Q: What is the target?

A: It is a restriction endonuclease from Gammaproteobacteria, or possibly one domain of it.

Q: The target sequence is: MEFYELKKVNVSAEFSDAKRIATDLLEYLSRSDIADKIKNAHQFNAKSHDIQDIFLPKCLELGMTSEKKGLFVDQTVTRLRPDYYVEIGNTGLIMEVERGKTTANNMDLLDIWKCHLCKKANYLLLVVPVYRESGNGSRQKIFEHVVKRLSTFFEPENYVNVEAAFIIGYE

The starting design, a 69-residue minibinder, is: QKIEYSKKDAEKFTDLFEDLNKKLEKGKGEDPEKVKKKLRKEYNKKIDKNFPKPLRKKTKKLMVNQILQ

Predicted starting complex, target first:
Amino acid sequence: MEFYELKKVNVSAEFSDAKRIATDLLEYLSRSDIADKIKNAHQFNAKSHDIQDIFLPKCLELGMTSEKKGLFVDQTVTRLRPDYYVEIGNTGLIMEVERGKTTANNMDLLDIWKCHLCKKANYLLLVVPVYRESGNGSRQKIFEHVVKRLSTFFEPENYVNVEAAFIIGYE
Amino acid sequence: QKIEYSKKDAEKFTDLFEDLNKKLEKGKGEDPEKVKKKLRKEYNKKIDKNFPKPLRKKTKKLMVNQILQ
């Protein structure tokens, strides 16, 4: 598991709770039994719901509302609904789980945009693959590319309505 | 300070974002720098036409500059 924290120079009091949620998820995903399930599902053309079903029990334990279980209250238009959401004080955290076409379809940019537009969320928790194998056997470095691309939004001249983004890379 | 997009402006952003991605995909067989220059000009104009003046600069930065960089 890979982890990267992007944040503004100044953060609100809710940041420490948002970070705790992200690190609790990282610890869950880093368990050998969970990491093996994710690796097997990722390696052999797993369906998207197979990967997301690994996350659902832990996300519910963390107090998140899930669109998959119908527990999520629509806070944006249909195309901008996050996978998971949790309230944190006067703000909240949006969580998105992405698969192998993350950078090719610019889904990481759309995910930070969803957070930017959400009045009730200052934090993004983004779960992406570390790599994706191409048809020629080479590996696309998804996690590194996402970190580099999203880091531009945490330079002061480029700030958006996202106080911090926590990026988790799964194998 | 949060920048507020109305529901309709957020829908326009999402539509243009997806449309730009489709146009960029269709241009893969061409010179990448020529395609990016053409699409930057086209979508900066679409943003000027479709968004209120206070939102234009931020929308170009979030969409056009990031996708076509």

Where is the site?

A: It spans the target's helical residues Leu109, Leu110, Trp113, His116, Leu117, Arg149, Thr152 and Phe153, along with loops around Val77, Asn106, Lys119 and Asn158. All structures and binding effects described here are computational predictions, not experimental measurements. Each substitution is made in the binder and judged against the incumbent, the best design so far.

Q: What does Gln66Val do in the binder's third helix?

A: It is predicted to boost binding greatly. Gln66 lies against target Leu109 and Phe153 and hydrogen-bonds to Thr152. Valine gives up that bond, keeps the packing and adds Arg149, while binder Ile67 settles against target Asn106 and Leu109. A compact nonpolar group probably suits this greasy patch better than an amide. This design becomes the incumbent.

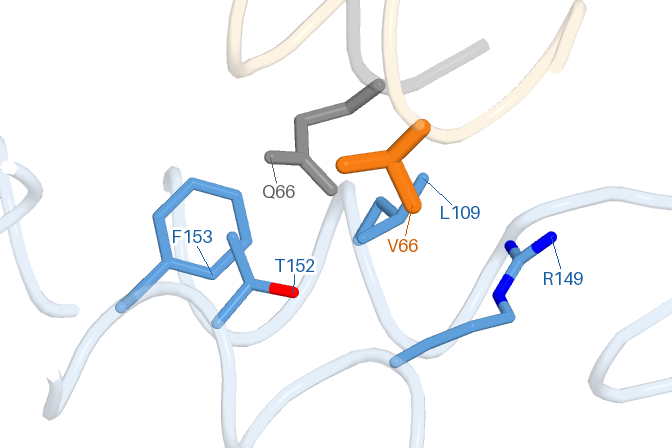
Gln66Val, with the old side chain gray, the new one orange, and target Leu109, Arg149, Thr152 and Phe153 blue. Each close-up shows one of several predicted models, with close polar atoms joined by dashes; the description keeps to bonds found in a majority of the models.

Q: What about Thr14Ile, Pro52Ser and Ile67Ala together?

A: They are predicted to diminish binding sharply. Position 14, in the first helix, trades target Arg79 for Leu110, Trp113 and Leu117. Loop position 52 has no lasting contact either way, and Ala67 loses Leu109 and only grazes Asn106. The lost packing may matter, but no substitution can be singled out.

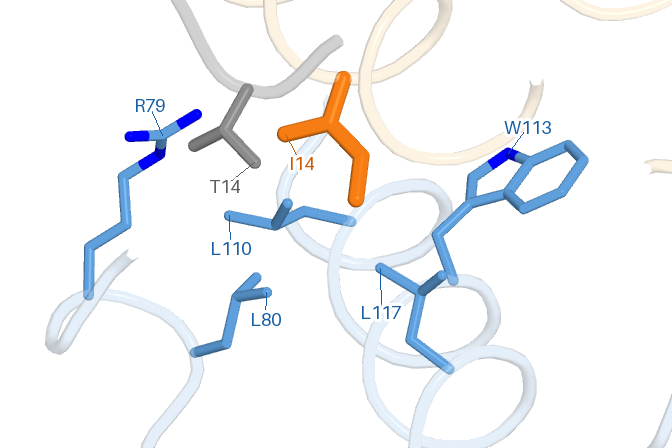
Thr14Ile with target Arg79, Leu110, Trp113 and Leu117.

Q: And Phe17Tyr, in the first helix?

A: Predicted binding is greatly diminished. Phe17 rests on target Asn106, Leu109 and Leu110, whereas the tyrosine design has no reliable placement. The leucines may leave the added hydroxyl without room or a partner.

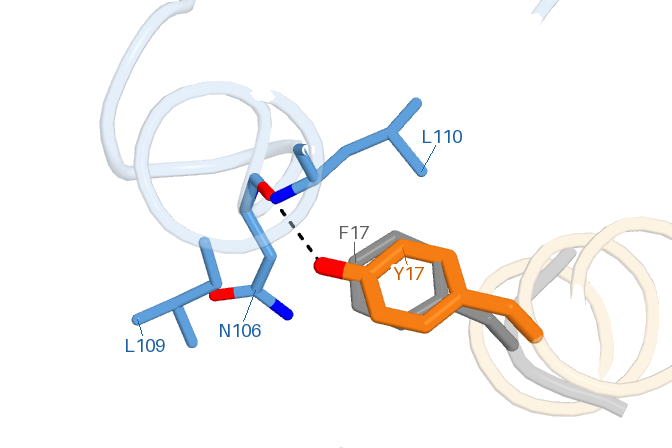
Phe17Tyr, overlaid on the earlier pose, with target Asn106, Leu109 and Leu110.

Q: How does Ala10Asp fare in the same helix?

A: A large boost in binding is predicted. Ala10 simply touches target Leu117; aspartate keeps that contact and hydrogen-bonds to His116. The binder shifts, with Lys7 bonding to the backbone of target Asp74 and Thr14 meeting Val77, while its N-terminal loop loses contacts with Asn161. The short carboxylate plausibly anchors the helix at the histidine. Asp10 joins Val66 in the incumbent.

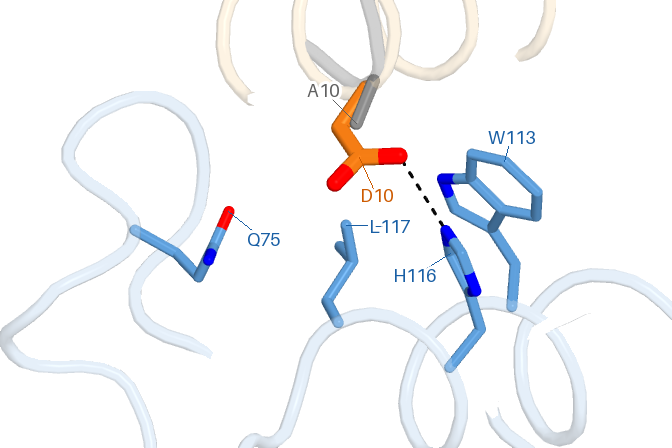
Ala10Asp, with the old binder overlaid on the new pose, near target Trp113, His116 and Leu117.

Q: What happens with Leu62Lys, in the third helix?

A: It is predicted to diminish binding severely. Leu62 nestles against target Thr152, Phe153 and Asn158. Lysine hydrogen-bonds to Asn158 and reaches Val160 but leaves Thr152, and binder Lys58 loses its hold on Asn158 and the Tyr159 backbone. New salt bridges elsewhere apparently cannot make up for a poorer fit here.

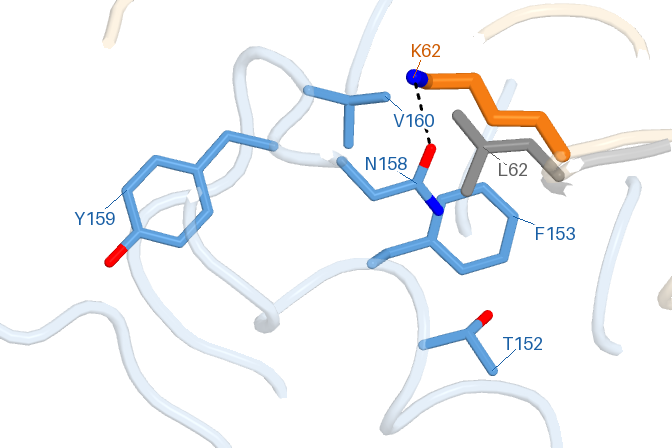
Leu62Lys with target Thr152, Phe153, Asn158 and Val160.

Q: And Lys58Val, one turn away?

A: Binding is expected to diminish markedly. Lys58 runs along target Asn158 and hydrogen-bonds to the Tyr159 backbone. Valine, short and unable to donate that bond, merely brushes Val160. The binder moves, and its Asp10, Glu11 and Thr14 lose their hydrogen bonds to target His116, Thr76 and Trp113, respectively.

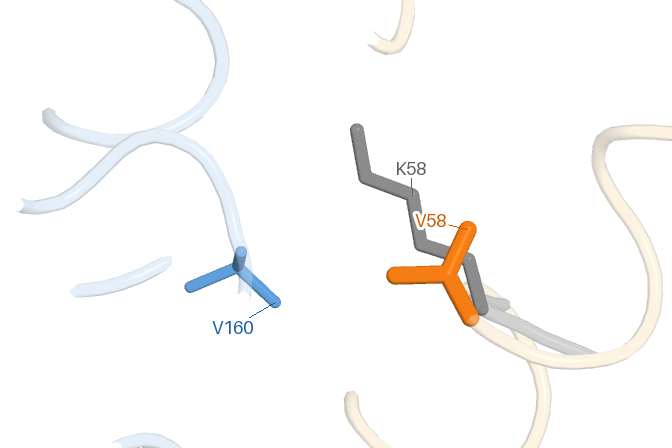
Lys58Val, with the old binder overlaid on the new pose, near target Val160.

Q: What does Phe17Met do?

A: It greatly diminishes predicted binding. The ring's packing on target Asn106, Leu109 and Leu110 gives way to an uncertain pose. Methionine is nonpolar but flexible, so, taken with tyrosine, it suggests a need for a flat, rigid ring with no polar tip.

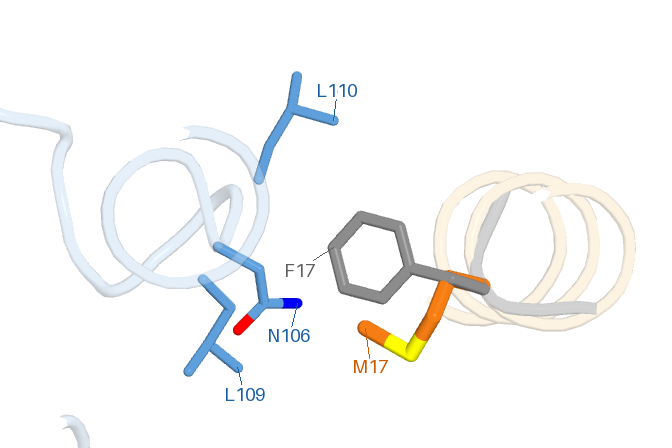
Phe17Met, overlaid on the earlier pose, with target Asn106, Leu109 and Leu110.

Q: How about Leu62Phe?

A: The prediction is heavily diminished binding. The ring keeps target Phe153 but swaps Thr152 and Asn158 for Ile112, Trp113 and Val160. The binder shifts, gaining salt bridges to Arg79 while losing its bonds to His116 and Thr76. The different shape seems to lever the first helix out of place.

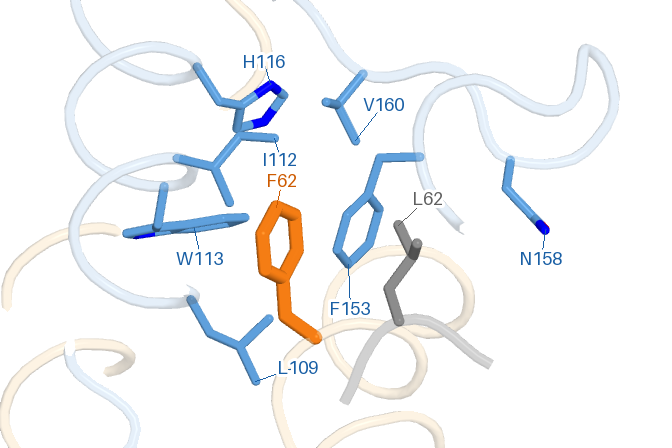
Leu62Phe with target Ile112, Trp113, Phe153 and Val160.

Q: What comes of Lys58Phe?

A: Modelled binding is diminished by a wide margin, and no dependable pose emerges. Phenylalanine has the bulk to cover target Asn158, but it cannot replace lysine's hydrogen bond to the Tyr159 backbone, which is the likely problem.

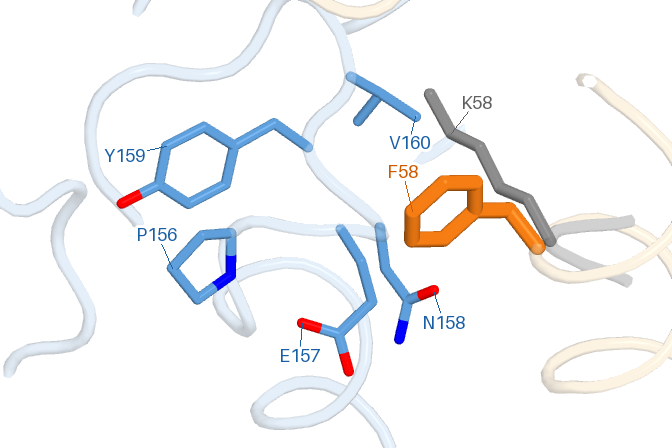
Lys58Phe, overlaid on the earlier pose, with target Asn158, Tyr159 and Val160.

Q: And Asn21Phe, in the first helix?

A: It is predicted to diminish binding steeply. Asn21 hydrogen-bonds to target Asn106, while the phenylalanine design cannot be placed with confidence. A large nonpolar ring presumably fits poorly against this polar loop.

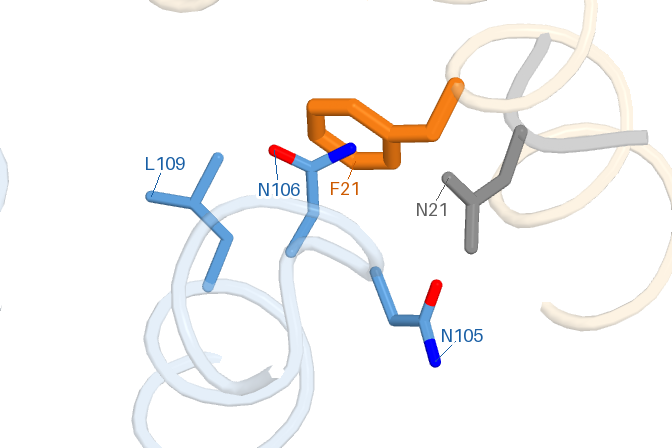
Asn21Phe with target Asn105, Asn106 and Leu109.

Q: What about combining Tyr5Arg, Asp15Gly and Asn21Met?

A: Predicted binding is much diminished, and the pose is unresolved. In the incumbent, loop residue Tyr5 leans on target Trp113, Asp15 skims Val77 and Asn21 bonds to Asn106. Losing an aromatic contact, loosening a helix with glycine or removing a polar partner could each contribute.

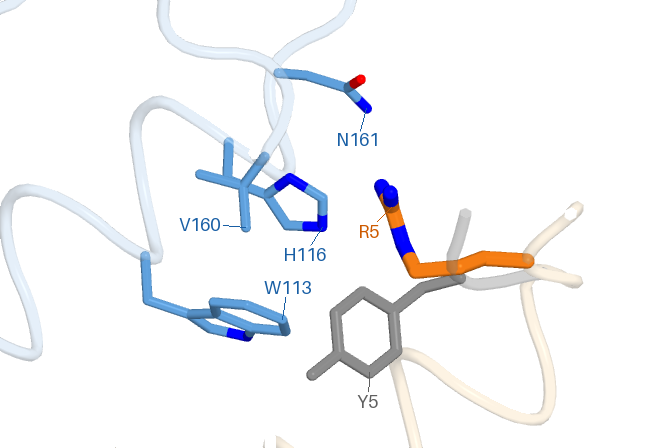
Tyr5Arg, overlaid on the earlier pose, with target Trp113, His116 and Val160.

Q: How does Thr14Tyr fare?

A: It is expected to diminish binding greatly. Thr14 touches target Val77 and hydrogen-bonds to Trp113; tyrosine does neither and lies against Leu80. It is probably too long for the spot that threonine's small hydroxyl-bearing side chain fills.

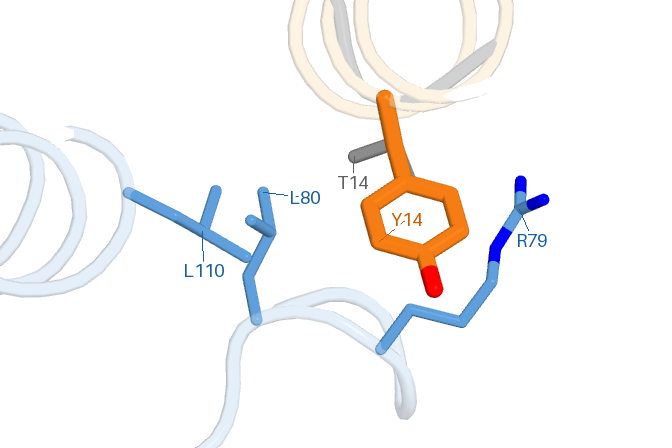
Thr14Tyr, with the old binder overlaid on the new pose, near target Arg79, Leu80 and Leu110.

Q: And Asp10Leu?

A: Here binding is predicted to diminish substantially. Leucine keeps target Leu117 and adds Val77 and Leu80, but cannot hydrogen-bond to His116. The binder shifts and also loses its bonds to Thr76 and Trp113. Extra nonpolar contact seems a poor exchange for this polar network.

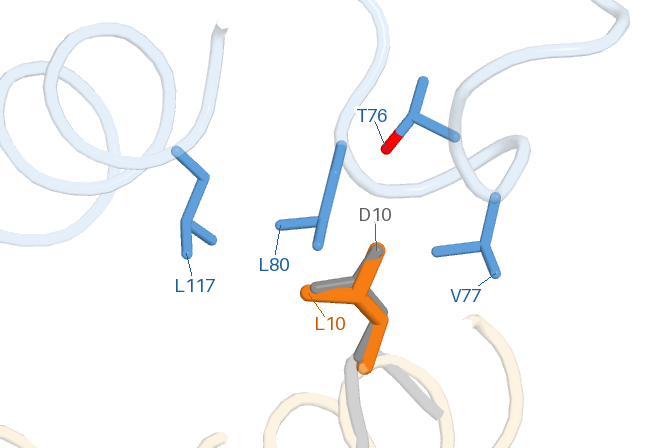
Asp10Leu, with the old binder overlaid on the new pose, near target Val77, Leu80 and Leu117.

Q: What does Leu62Met do?

A: It diminishes computed binding a great deal. Methionine keeps target Phe153 but exchanges Thr152 and Asn158 for Trp113 and Val160. Those contacts hardly explain so large an effect, although lysine, phenylalanine and methionine all give up Thr152, hinting that leucine's particular shape matters.

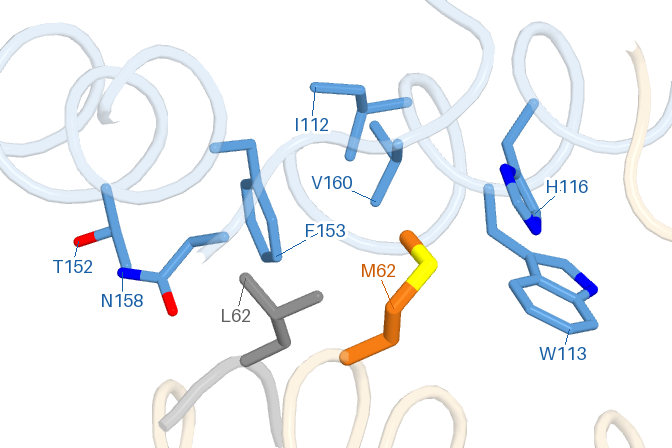
Leu62Met with target Trp113, Thr152, Phe153, Asn158 and Val160.

Q: What about Glu11Ile, Leu24Thr and Lys58Thr together?

A: The trio is predicted to diminish binding strongly, leaving no trustworthy pose. Beforehand, Glu11 bonds to target Thr76 and touches Val77, Leu24 grazes Asn106, and Lys58 holds the Tyr159 backbone. Disturbing hydrogen bonds from both helices may be responsible, but the effects cannot be separated.

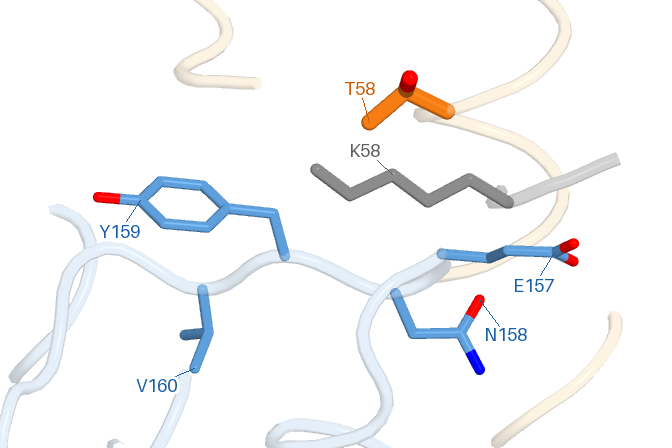
Lys58Thr with target Glu157, Asn158, Tyr159 and Val160.

Q: And Glu11Leu alone?

A: Expected binding is far diminished. Glutamate hydrogen-bonds to target Thr76 and packs against Val77, whereas leucine scarcely reaches either. This loop appears to prefer a partner that can accept a hydrogen bond.

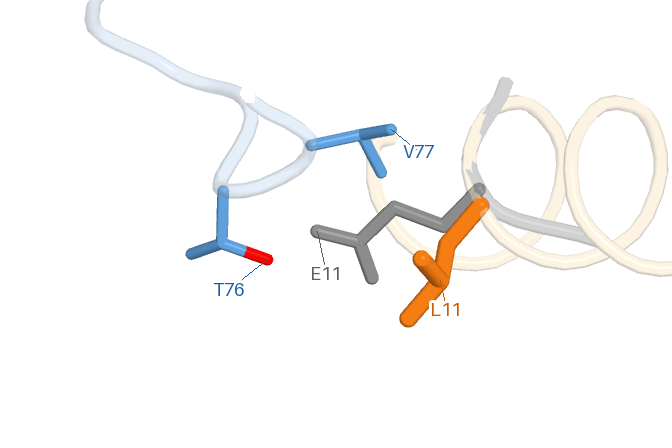
Glu11Leu, with the old binder overlaid on the new pose, near target Thr76 and Val77.

Q: What happens with Thr14Glu, Lys58Met and Ile67Val?

A: They are predicted to diminish binding drastically, and the placement is uncertain. They put a charge where Thr14 meets target Trp113, remove the amine that bonds to the Tyr159 backbone, and trim the side chain resting on Asn106 and Leu109. Any of these could contribute.

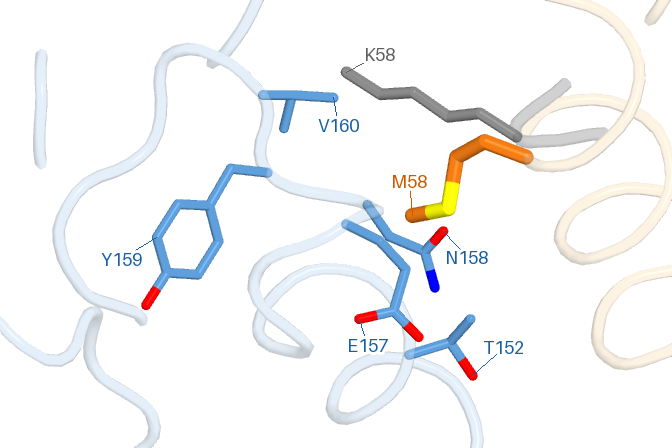
Lys58Met, overlaid on the earlier pose, with target Asn158, Tyr159 and Val160.

Q: What about Glu4Arg, Lys7Glu and Asn21Thr?

A: Together they are predicted to boost binding. Loop position 4 goes from no stable contact to brushing target Asn161. Position 7 exchanges a bond to the Asp74 backbone for a salt bridge with Lys119, and Thr21 preserves the bond to Asn106. Binder Asp10 also gains packing on Trp113, and Val66 a backbone hydrogen bond to Arg149. The charge pairing may help, but no single substitution can be credited. All three enter the incumbent.

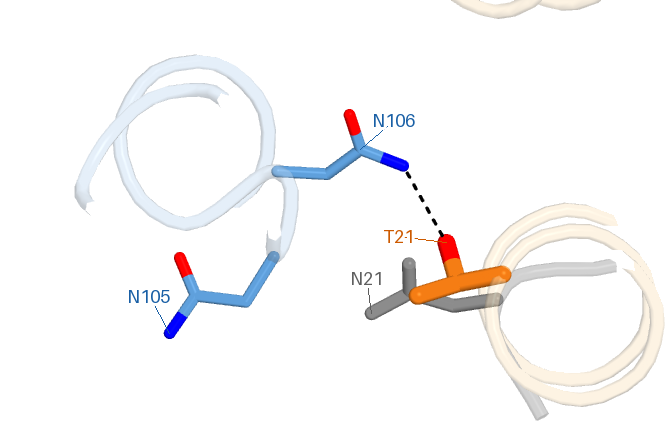
Asn21Thr with target Asn105 and Asn106.

Q: How does Asp10Ala fare in this design?

A: It is predicted to diminish binding greatly. Alanine retains target Leu117 but loses Trp113 and the His116 bond, and as the binder shifts, its Glu7 parts from Lys119. This supports the reading that aspartate holds the first helix in position.

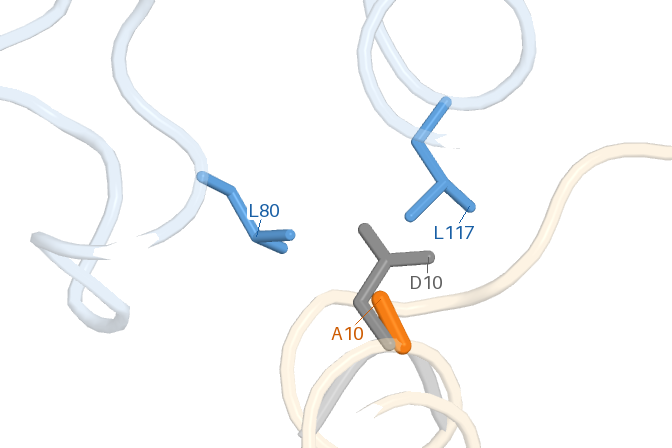
Asp10Ala, with the old binder overlaid on the new pose, near target Leu80 and Leu117.

Q: Which design is best overall?

A: The one carrying Glu4Arg, Lys7Glu, Ala10Asp, Asn21Thr and Gln66Val. It has a confidently modelled interface and is predicted to bind far better than the start.

Its sequence is: QKIRYSEKDDEKFTDLFEDLTKKLEKGKGEDPEKVKKKLRKEYNKKIDKNFPKPLRKKTKKLMVNVILQ

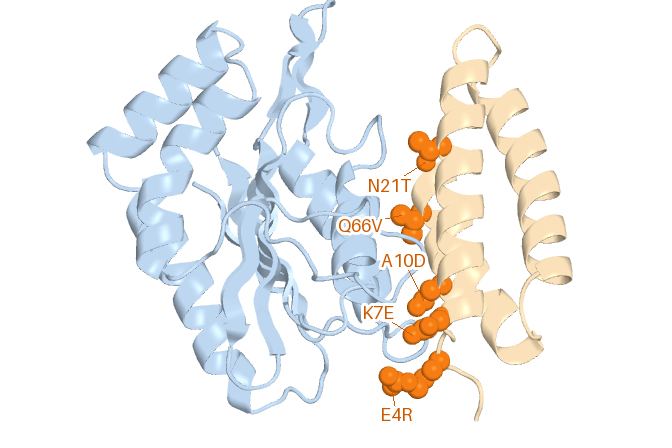
The final complex, with the target pale blue, the binder pale orange and side chains differing from the start as orange spheres.

Q: What does this target want from a binder?

A: The predictions favor closely fitted nonpolar packing held in place by polar contacts. For packing, they favor binder Phe17 on target Leu109 and Leu110, Leu62 on Thr152 and Phe153, and compact Val66 on Leu109 and Arg149. Binder Tyr5 and Phe13 also cover target Trp113, and Ile67 adjoins Leu109, though none is varied alone.

Among polar contacts, they favor binder Asp10 at target His116, Thr14 at Trp113, Glu11 beside Thr76, and Lys58 reaching the Tyr159 backbone. A small polar residue at 21 suits target Asn106, and an acid at 7 may suit Lys119.

They disfavor nonpolar replacements at 10, 11 and 58, large rings at 14 and 21, and even similar-looking substitutes for Phe17 and Leu62. New salt bridges to target Arg79 or extra nonpolar contacts do not appear to compensate for losing those hydrogen bonds.